# Reading the interface between a nanobody and a HicB antitoxin

The target, a type II toxin-antitoxin system HicB family antitoxin from Cyanobacteriota, possibly one domain of it: MLEYKGYTAEIEVDIQAGVLHGRVRDIQDVVTFEAETAAELERKFRRCIDVYLEFCQETQQEPNRPGLQPDSKTIALKATPDLCRAADHAGKSIDSWAQDVLSEAARRSLEPFA

The starting nanobody: QVQLVESGGGLVQAGDSLRLSCAASGRNAFPPTMGWFRQAPGKERERVASIDWIEDTIDYADSVKGRFTISRDNAKRTLYLQMNTLKPEDTAVYYCAANYGYYDSYWGQGTQVTVSS

Structure prediction before any mutation:
Amino acid sequence: MLEYKGYTAEIEVDIQAGVLHGRVRDIQDVVTFEAETAAELERKFRRCIDVYLEFCQETQQEPNRPGLQPDSKTIALKATPDLCRAADHAGKSIDSWAQDVLSEAARRSLEPFA
Amino acid sequence: QVQLVESGGGLVQAGDSLRLSCAASGRNAFPPTMGWFRQAPGKERERVASIDWIEDTIDYADSVKGRFTISRDNAKRTLYLQMNTLKPEDTAVYYCAANYGYYDSYWGQGTQVTVSS
């Protein structure tokens, strides 16, 4: 997996064209590159990140950062009657209740067995 | 999403000049690869000029080389095509395109350029 300045990329092989297609992961902006060899792939990746950051600076835009800002990975939930009732019972808004419950479930899922 | 809007087309006489503009809007609205294309009636769309930031290169179709100049202004998020010494053969709808390589291309609506004898 390629990594540079906190960015990673996914690679897709196009055998018929004889190229490797790269796309930077986990950002809303579309940042892509192409390479013909694995050795060239890392250089092209680093170059496209540098160009992206330079563009953001020149246009006075904040560059996207993957997974560093919680609001960039918002999920949507349907507020079913059971969810609304559970939140009311806890004295919380549905958003606050859902966040608390999902955060706790995530922690339990990541805990070591002990 | 990127949106591209061309302007600056019109009716001119052979030998005249025109400057086309392509305003880009949306998040990350000035991708590293952009270009100008044209399509004359009854013909296939052809590339006129392209600019590639990653490779730091500019490329022109042979039919316009020496007469047309592509440039960009990142602060204004605008791509330009300066067209000098226009010929009737340059008559076409001109399109601005943003090319993300294999994944996607975005196109403007086009601007008409008509060059009379």

The site spans a helical face of the target, including Lys44, Arg47, Val51, Tyr52 and Phe55, along with strand residues such as His21 and Thr32 and loop residues such as Asp29, Val30 and Gln61. Numbering is sequential along each chain and follows no antibody scheme.

Every structure and outcome here is computed, with effects inferred by comparing modelled interfaces, and nothing is measured. Each round makes substitutions in the working design, the best nanobody so far, and is judged against it.

## Round 1: F30L

The nanobody's Phe30, in CDR1, packs against target Phe55. Is binding tighter or looser after F30L?

Prediction: Neither, really. Leucine reaches the same ring, suggesting that this contact does not need an aromatic partner. The working design stays as it is.

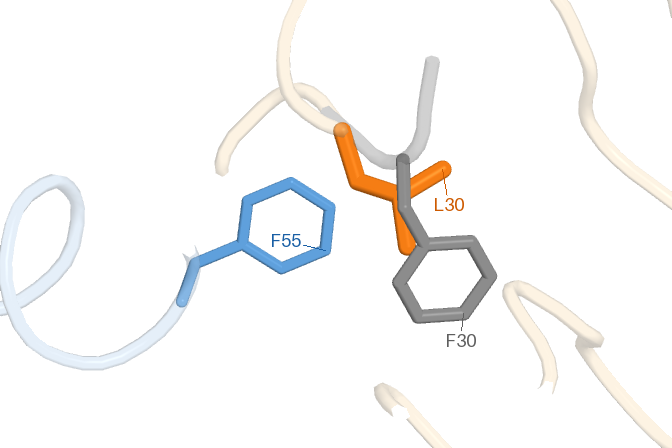
F30L beside target Phe55, with the old side chain gray, the new one orange and target residues blue. Dashes in these pictures mark polar contacts in a single prediction; the discussion ignores those that don't recur across predictions.

## Round 2: D104L

The nanobody's Asp104, in CDR3, has no lasting contact with the target. Does D104L compromise recognition?

Prediction: No, recognition is essentially unaffected. Leucine only grazes target Val30, probably burying too little surface to matter. It is not kept.

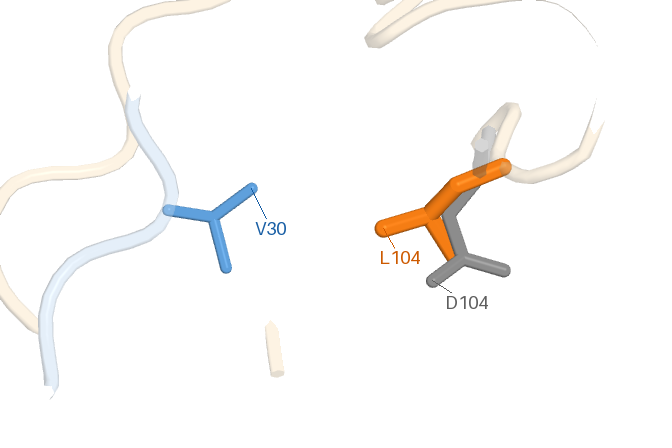
D104L with target Val30.

## Round 3: F30L, W53L and Y102L

Nanobody Phe30 meets target Phe55. Trp53, in CDR2, rests on target Val51 and Phe55 and hydrogen-bonds through its backbone to Arg47, while Tyr102, in CDR3, lies against target His21. Do three leucines raise, lower or preserve binding?

Prediction: They raise it greatly, and all three enter the working design. Leu30 holds target Phe55, Leu53 keeps only Val51 and Arg47, and Leu102 gives up His21 for a backbone hydrogen bond to Glu34. Nanobody Asn28 also gains target Tyr52. Smaller side chains may let the loops settle better. F30L was neutral alone, which points toward the other two or the combination.

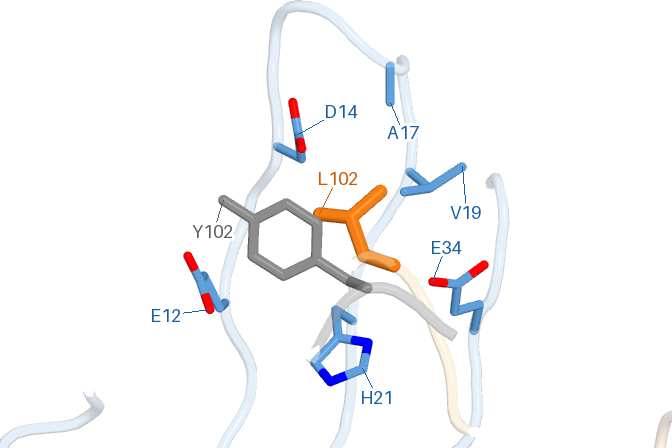
Y102L with target residues including His21 and Glu34.

## Round 4: L102I

The nanobody's Leu102 hydrogen-bonds through its backbone to target Glu34. Tighter or looser after L102I?

Prediction: About the same. Isoleucine trades that bond for packing on target His21, apparently an even exchange. Leucine stays.

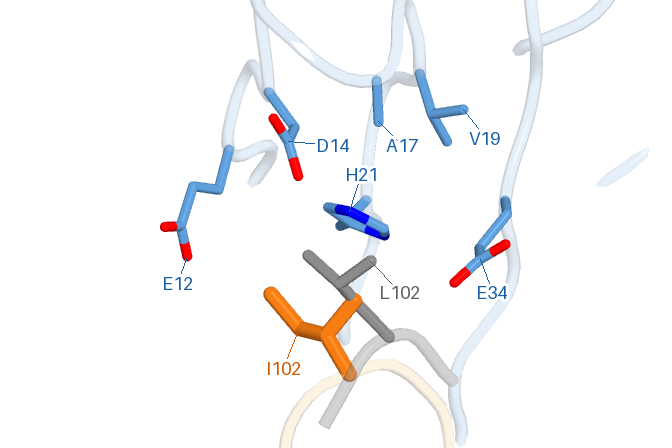
L102I with target residues including His21 and Glu34.

## Round 5: I54P, D56A and L102I

In CDR2, nanobody Ile54 packs on target Lys44, Arg47 and Cys48, and Asp56 forms a salt bridge with Arg47. Leu102 bonds to target Glu34. Do I54P, D56A and L102I compromise recognition?

Prediction: Yes, severely, and the set is dropped. No reliable bound arrangement emerges. Since L102I was harmless alone, suspicion falls on CDR2, where proline constrains the backbone and alanine removes a negative charge facing a basic helix.

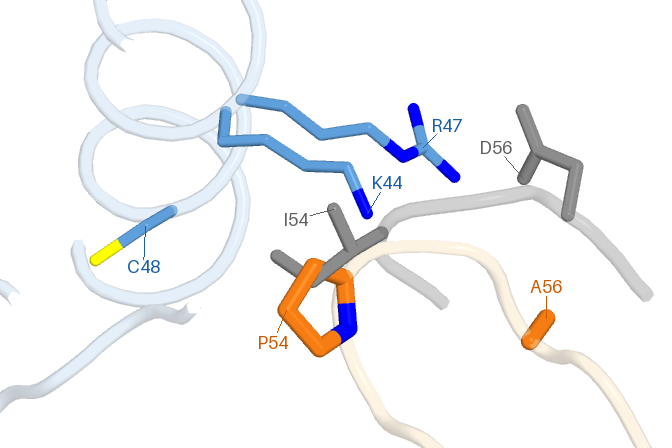
I54P and D56A with target Lys44, Arg47 and Cys48.

## Round 6: I54Y, E55Y and L102W

Nanobody Ile54 lies along the target helix, Glu55 forms salt bridges with target Arg43 and Lys44, and Leu102 bonds to target Glu34. Do I54Y, E55Y and L102W raise, lower or preserve binding?

Prediction: They lower it sharply and are discarded. The model cannot place this variant with confidence. Crowding by the rings and loss of the salt bridges are both plausible causes.

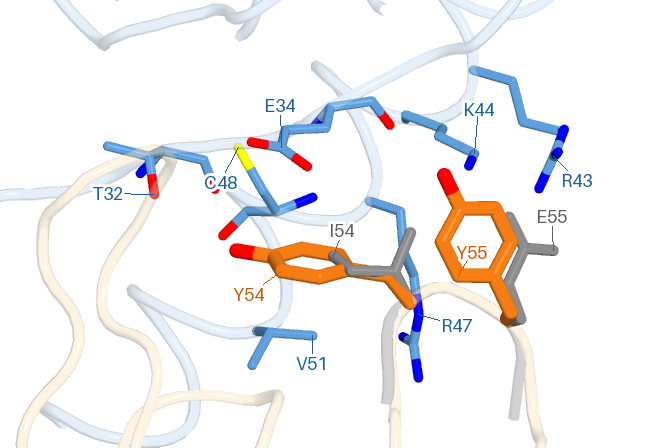
I54Y and E55Y, overlaid on the working design's pose, with target residues including Arg43, Lys44 and Arg47.

## Round 7: L30F, Y100P and L102Y

Nanobody Tyr100, in CDR3, packs on target Val30 and makes a backbone hydrogen bond to Thr32. Leu30 and Leu102 contact target Phe55 and Glu34, respectively. Tighter or looser after L30F, Y100P and L102Y?

Prediction: Looser, so none is kept. Phe30 still meets target Phe55 and Tyr102 packs on Glu34, but Pro100 loses both of tyrosine's contacts. Proline lacks both an aromatic ring and a backbone NH, making it a likely contributor, though its effect is not isolated.

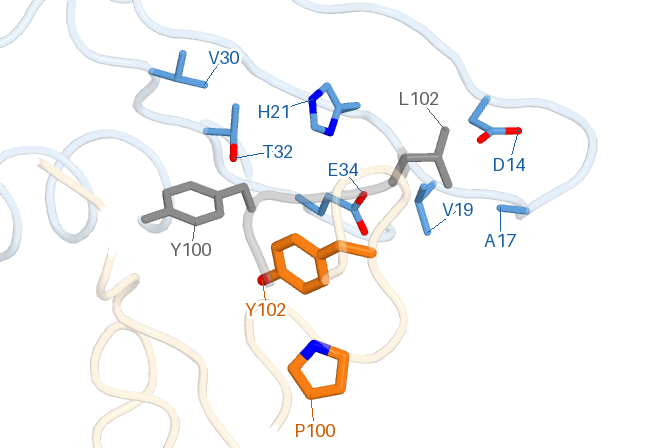
L102Y and Y100P with target residues including Val30, Thr32 and Glu34.

## Round 8: G26Y, R27V and L102V

In CDR1, nanobody Gly26 makes no steady contact, while Arg27 forms a salt bridge with target Asp29 and hydrogen bonds with Gln61 and Glu62. Leu102 bonds to target Glu34. Do G26Y, R27V and L102V compromise recognition?

Prediction: No, it is about unchanged, although the nanobody shifts. Val27 packs on target Phe55, while Tyr26 and Val102 find no stable partner. New packing, including nanobody Ala29 on target Tyr52, may offset the lost polar contacts. The working design stands.

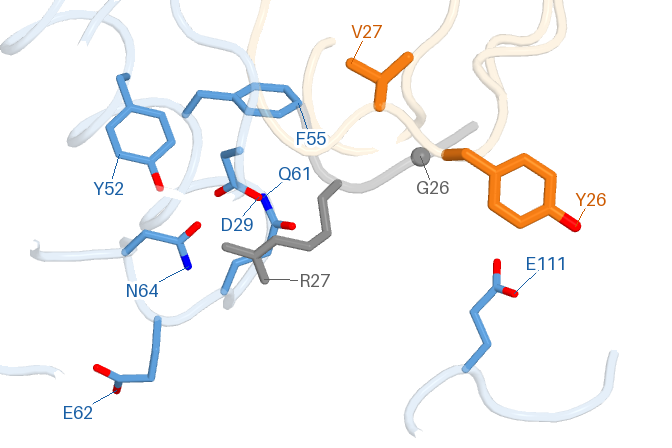
R27V and G26Y with target residues including Asp29, Phe55, Gln61 and Glu62.

## Round 9: L53Y

Nanobody Leu53 packs on target Val51, and its backbone bonds to Arg47. Does L53Y raise, lower or preserve binding?

Prediction: It lowers it, so leucine stays. Tyrosine retains both contacts, but nanobody Arg27 loses its backbone bond to target Gln61. A ring may seat the nanobody less comfortably here, consistent with the earlier gain when tryptophan was among the residues replaced.

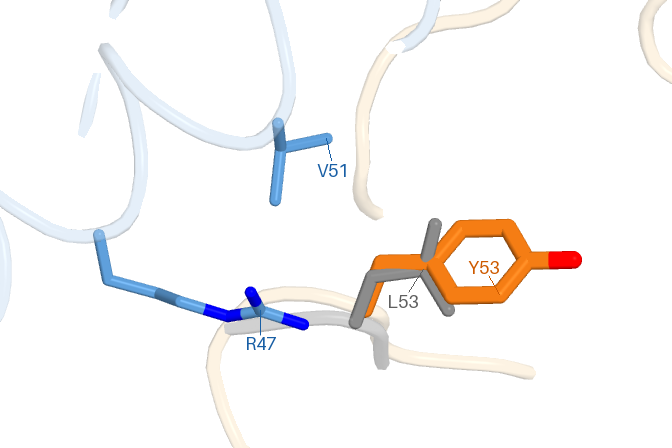
L53Y with target Arg47 and Val51.

## Round 10: L30I

Nanobody Leu30 rests against target Phe55. Tighter or looser after L30I?

Prediction: Much looser, and it is rejected. Isoleucine still touches target Phe55, but the nanobody's Arg27 and Asn28 lose hydrogen bonds, and its Pro32 leaves target Val51. Unlike leucine and phenylalanine, isoleucine branches at the beta carbon, next to the backbone, which may distort CDR1.

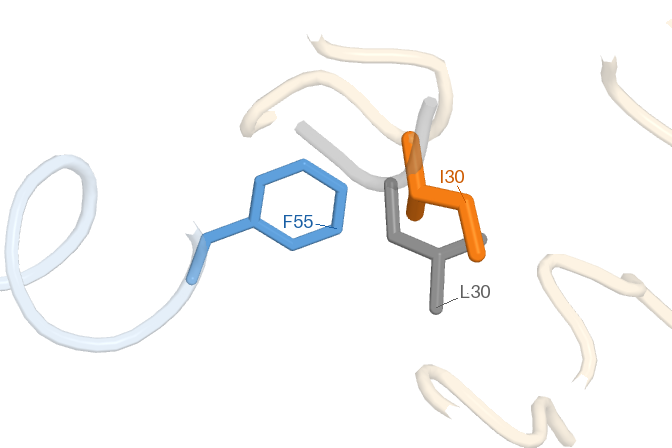
L30I with target Phe55.

## Round 11: L30V

Valine now replaces the same Leu30 opposite target Phe55. Does L30V compromise recognition?

Prediction: Yes, badly, and leucine remains. The Phe55 contact survives, but nanobody Asn28 leaves target Tyr52 and nanobody Tyr100 loses its bond to target Thr32. Valine is also beta-branched, supporting the inference that shape matters here beyond hydrophobicity.

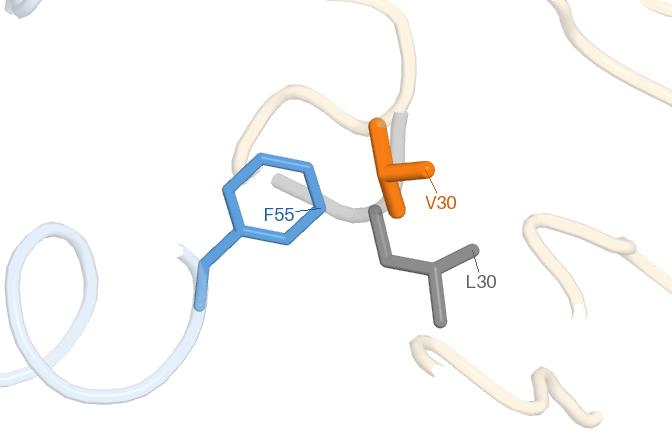
L30V with target Phe55.

## Round 12: A29G

The nanobody's Ala29, in CDR1, just brushes target Phe55. Does A29G raise, lower or preserve binding?

Prediction: It lowers it greatly and is not kept. The nanobody shifts, glycine only skims the surface, and neighbouring Asn28 loses its contacts with target Asp29 and Val30. Glycine's flexibility may undo a loop shape that alanine supports.

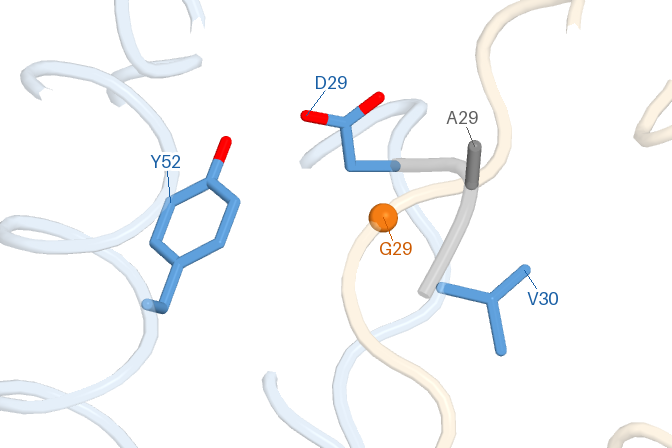
A29G with target Asp29, Val30 and Tyr52, the earlier nanobody overlaid on the new pose.

## Round 13: G26A, R27K and L30I

Nanobody Gly26 has no regular partner, Arg27 engages target Asp29, Gln61 and Glu62, and Leu30 meets target Phe55. Tighter or looser after G26A, R27K and L30I?

Prediction: Far looser, with no trustworthy placement, so the set is dropped. L30I was very damaging alone and could account for this, leaving the other two substitutions unjudged.

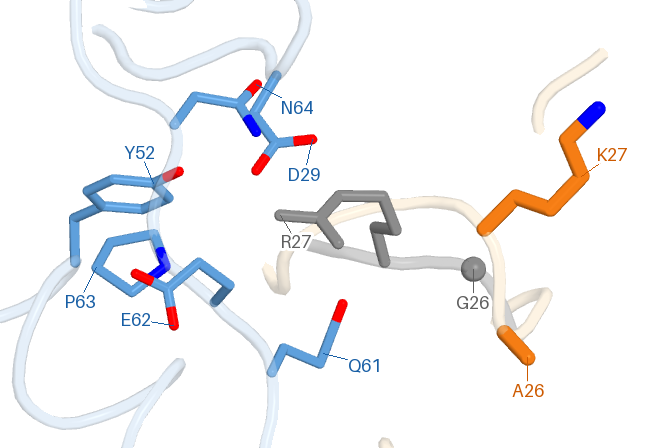
R27K and G26A with target residues including Asp29, Gln61 and Glu62.

## Round 14: L30F, Y100F and L102F

Nanobody Leu30 contacts target Phe55, Tyr100 contacts target Val30 and Thr32, and Leu102 contacts target Glu34. Do three phenylalanines compromise recognition?

Prediction: Yes, heavily, and none is adopted. Phe30 keeps its partner and Phe102 adds packing on target Glu12 and His21. Phe100, however, retains only the backbone bond, and contacts slip in CDR1 and CDR2. The extra packing may come at the expense of overall fit, but no single cause stands out.

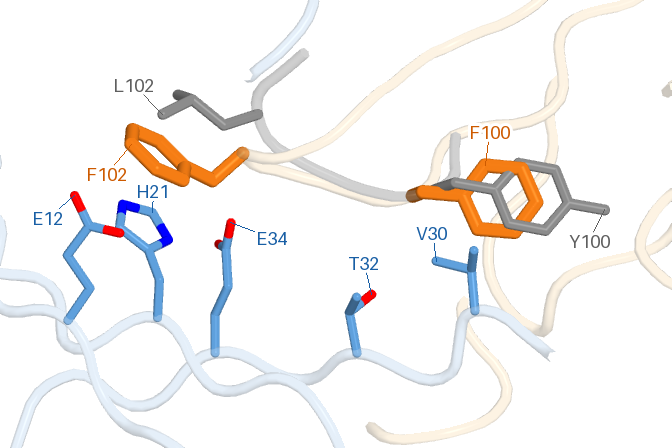
L102F and Y100F with target Glu12, His21, Val30, Thr32 and Glu34, the earlier nanobody overlaid on the new pose.

## Round 15: L53I, L102I and Y103I

Nanobody Leu53 contacts target Arg47 and Val51, Leu102 bonds to target Glu34, and Tyr103 lightly touches target Asp14. Do three isoleucines raise, lower or preserve binding?

Prediction: They lower it steeply and are set aside. Ile53 keeps its contacts, Ile102 packs on target Asp14, Ile103 has no steady partner, and nanobody Pro32 leaves target Val51. With L102I neutral alone, beta-branching at 53 or the missing tyrosine at 103 is the likelier cause.

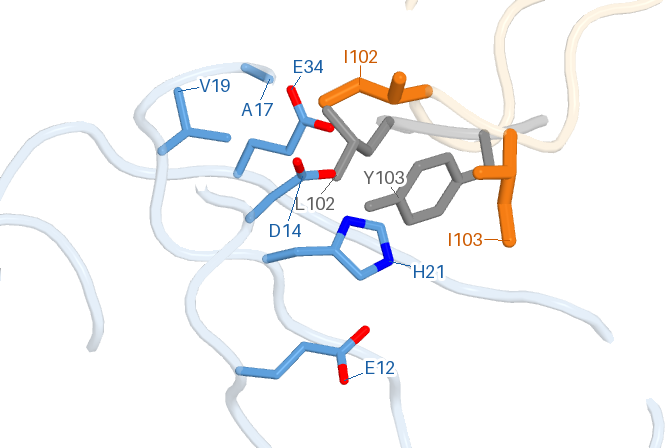
L102I and Y103I with target residues including Asp14, His21 and Glu34.

## Round 16: T33I

The nanobody's Thr33, in CDR1, makes no sustained contact with the target. Tighter or looser after T33I?

Prediction: Tighter, and Ile33 joins the working design. It has no steady target contact either, so the contacts do not explain the gain. Better packing within the nanobody is one possibility.

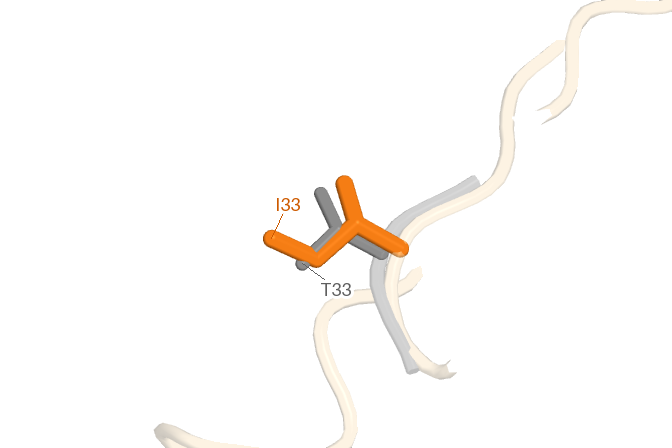
T33I, with no target residue near enough to be drawn.

## Round 17: R27K, L30F and P32L

Nanobody Arg27 engages target Asp29, Gln61 and Glu62, Leu30 packs on target Phe55, and Pro32 packs on target Val51. Do R27K, L30F and P32L compromise recognition?

Prediction: Yes, drastically, and all are dropped. The model finds no convincing complex. Phenylalanine worked at 30 in the starting design, so the likelier causes are losing proline's rigidity or arginine's wider hydrogen-bonding reach.

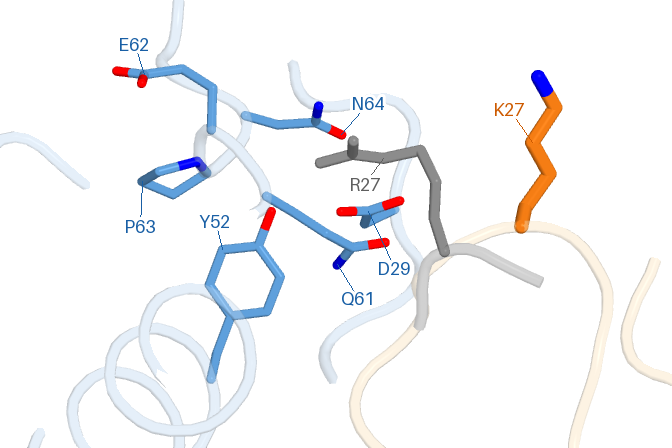
R27K, overlaid on the working design's pose, with target residues including Asp29, Gln61 and Glu62.

## Round 18: N28Y, D104L and S105G

Nanobody Asn28, in CDR1, packs on target Tyr52 and hydrogen-bonds to the backbone of Val30. In CDR3, Asp104 and Ser105 have no steady partners. Do N28Y, D104L and S105G raise, lower or preserve binding?

Prediction: They raise it, and all three are carried forward. Tyr28 spreads across target Asp29, Val31, Tyr52 and Phe55, and Leu104 packs on Val30. Gly105 makes no lasting contact, while Leu102 exchanges its bond to target Glu34 for packing on His21. Covering more hydrophobic surface plausibly helps, but no substitution can take sole credit.

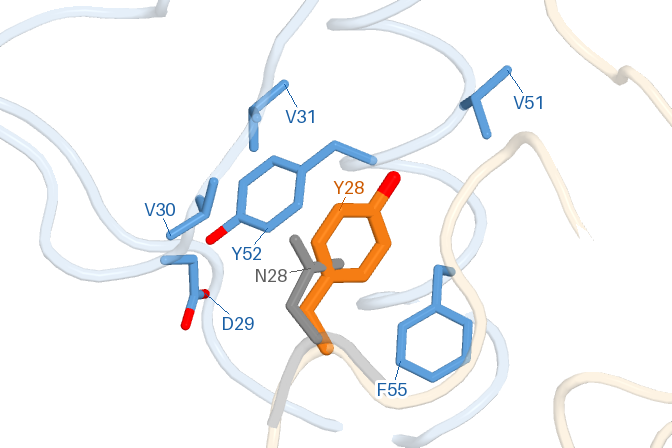
N28Y with target residues including Asp29, Val31, Tyr52 and Phe55.

## The resulting design

The best design carries N28Y, F30L, T33I, W53L, Y102L, D104L and S105G. Its modelled interface is confident, and it is predicted to bind far better than the starting nanobody.

Its sequence: QVQLVESGGGLVQAGDSLRLSCAASGRYALPPIMGWFRQAPGKERERVASIDLIEDTIDYADSVKGRFTISRDNAKRTLYLQMNTLKPEDTAVYYCAANYGLYLGYWGQGTQVTVSS

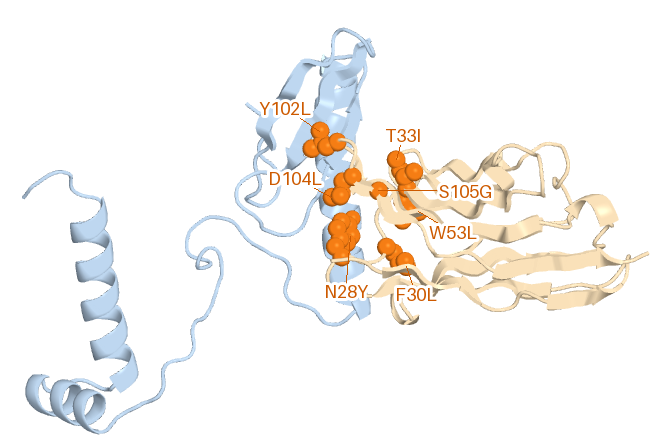
The whole final complex, with the target pale blue, the nanobody pale orange and side chains that differ from the start as orange spheres.

## What this target wants from a binder

The predictions favor covering the target's Val51, Tyr52 and Phe55 with well-fitted hydrophobic side chains: nanobody Tyr28, Leu30, Pro32 and Leu53. Position 30 accepts leucine or, in the starting design, phenylalanine. Behind this patch, Ala29 and Ile33 appear to help indirectly.

Around it, the favored design pairs opposite charges. Nanobody Glu55 and Asp56 face target Arg43, Lys44 and Arg47, with Ile54 packed alongside. Nanobody Arg27 pairs with target Asp29, though a shifted variant managed without it. Framework Asn74 and Arg77 hydrogen-bond to target Glu58 and Gln61.

In CDR3, the predictions favor Tyr100 against target Val30 and Thr32, leucine or isoleucine at 102 near target His21, Tyr103 bonded to target Asp14, and Leu104 on target Val30.

They argue against beta-branched residues at nanobody position 30, glycine at 29 and tyrosine at 53. With less certainty, since these changes came in groups, they also discourage removing the CDR2 acids or replacing Pro32, Ile54 or Tyr100.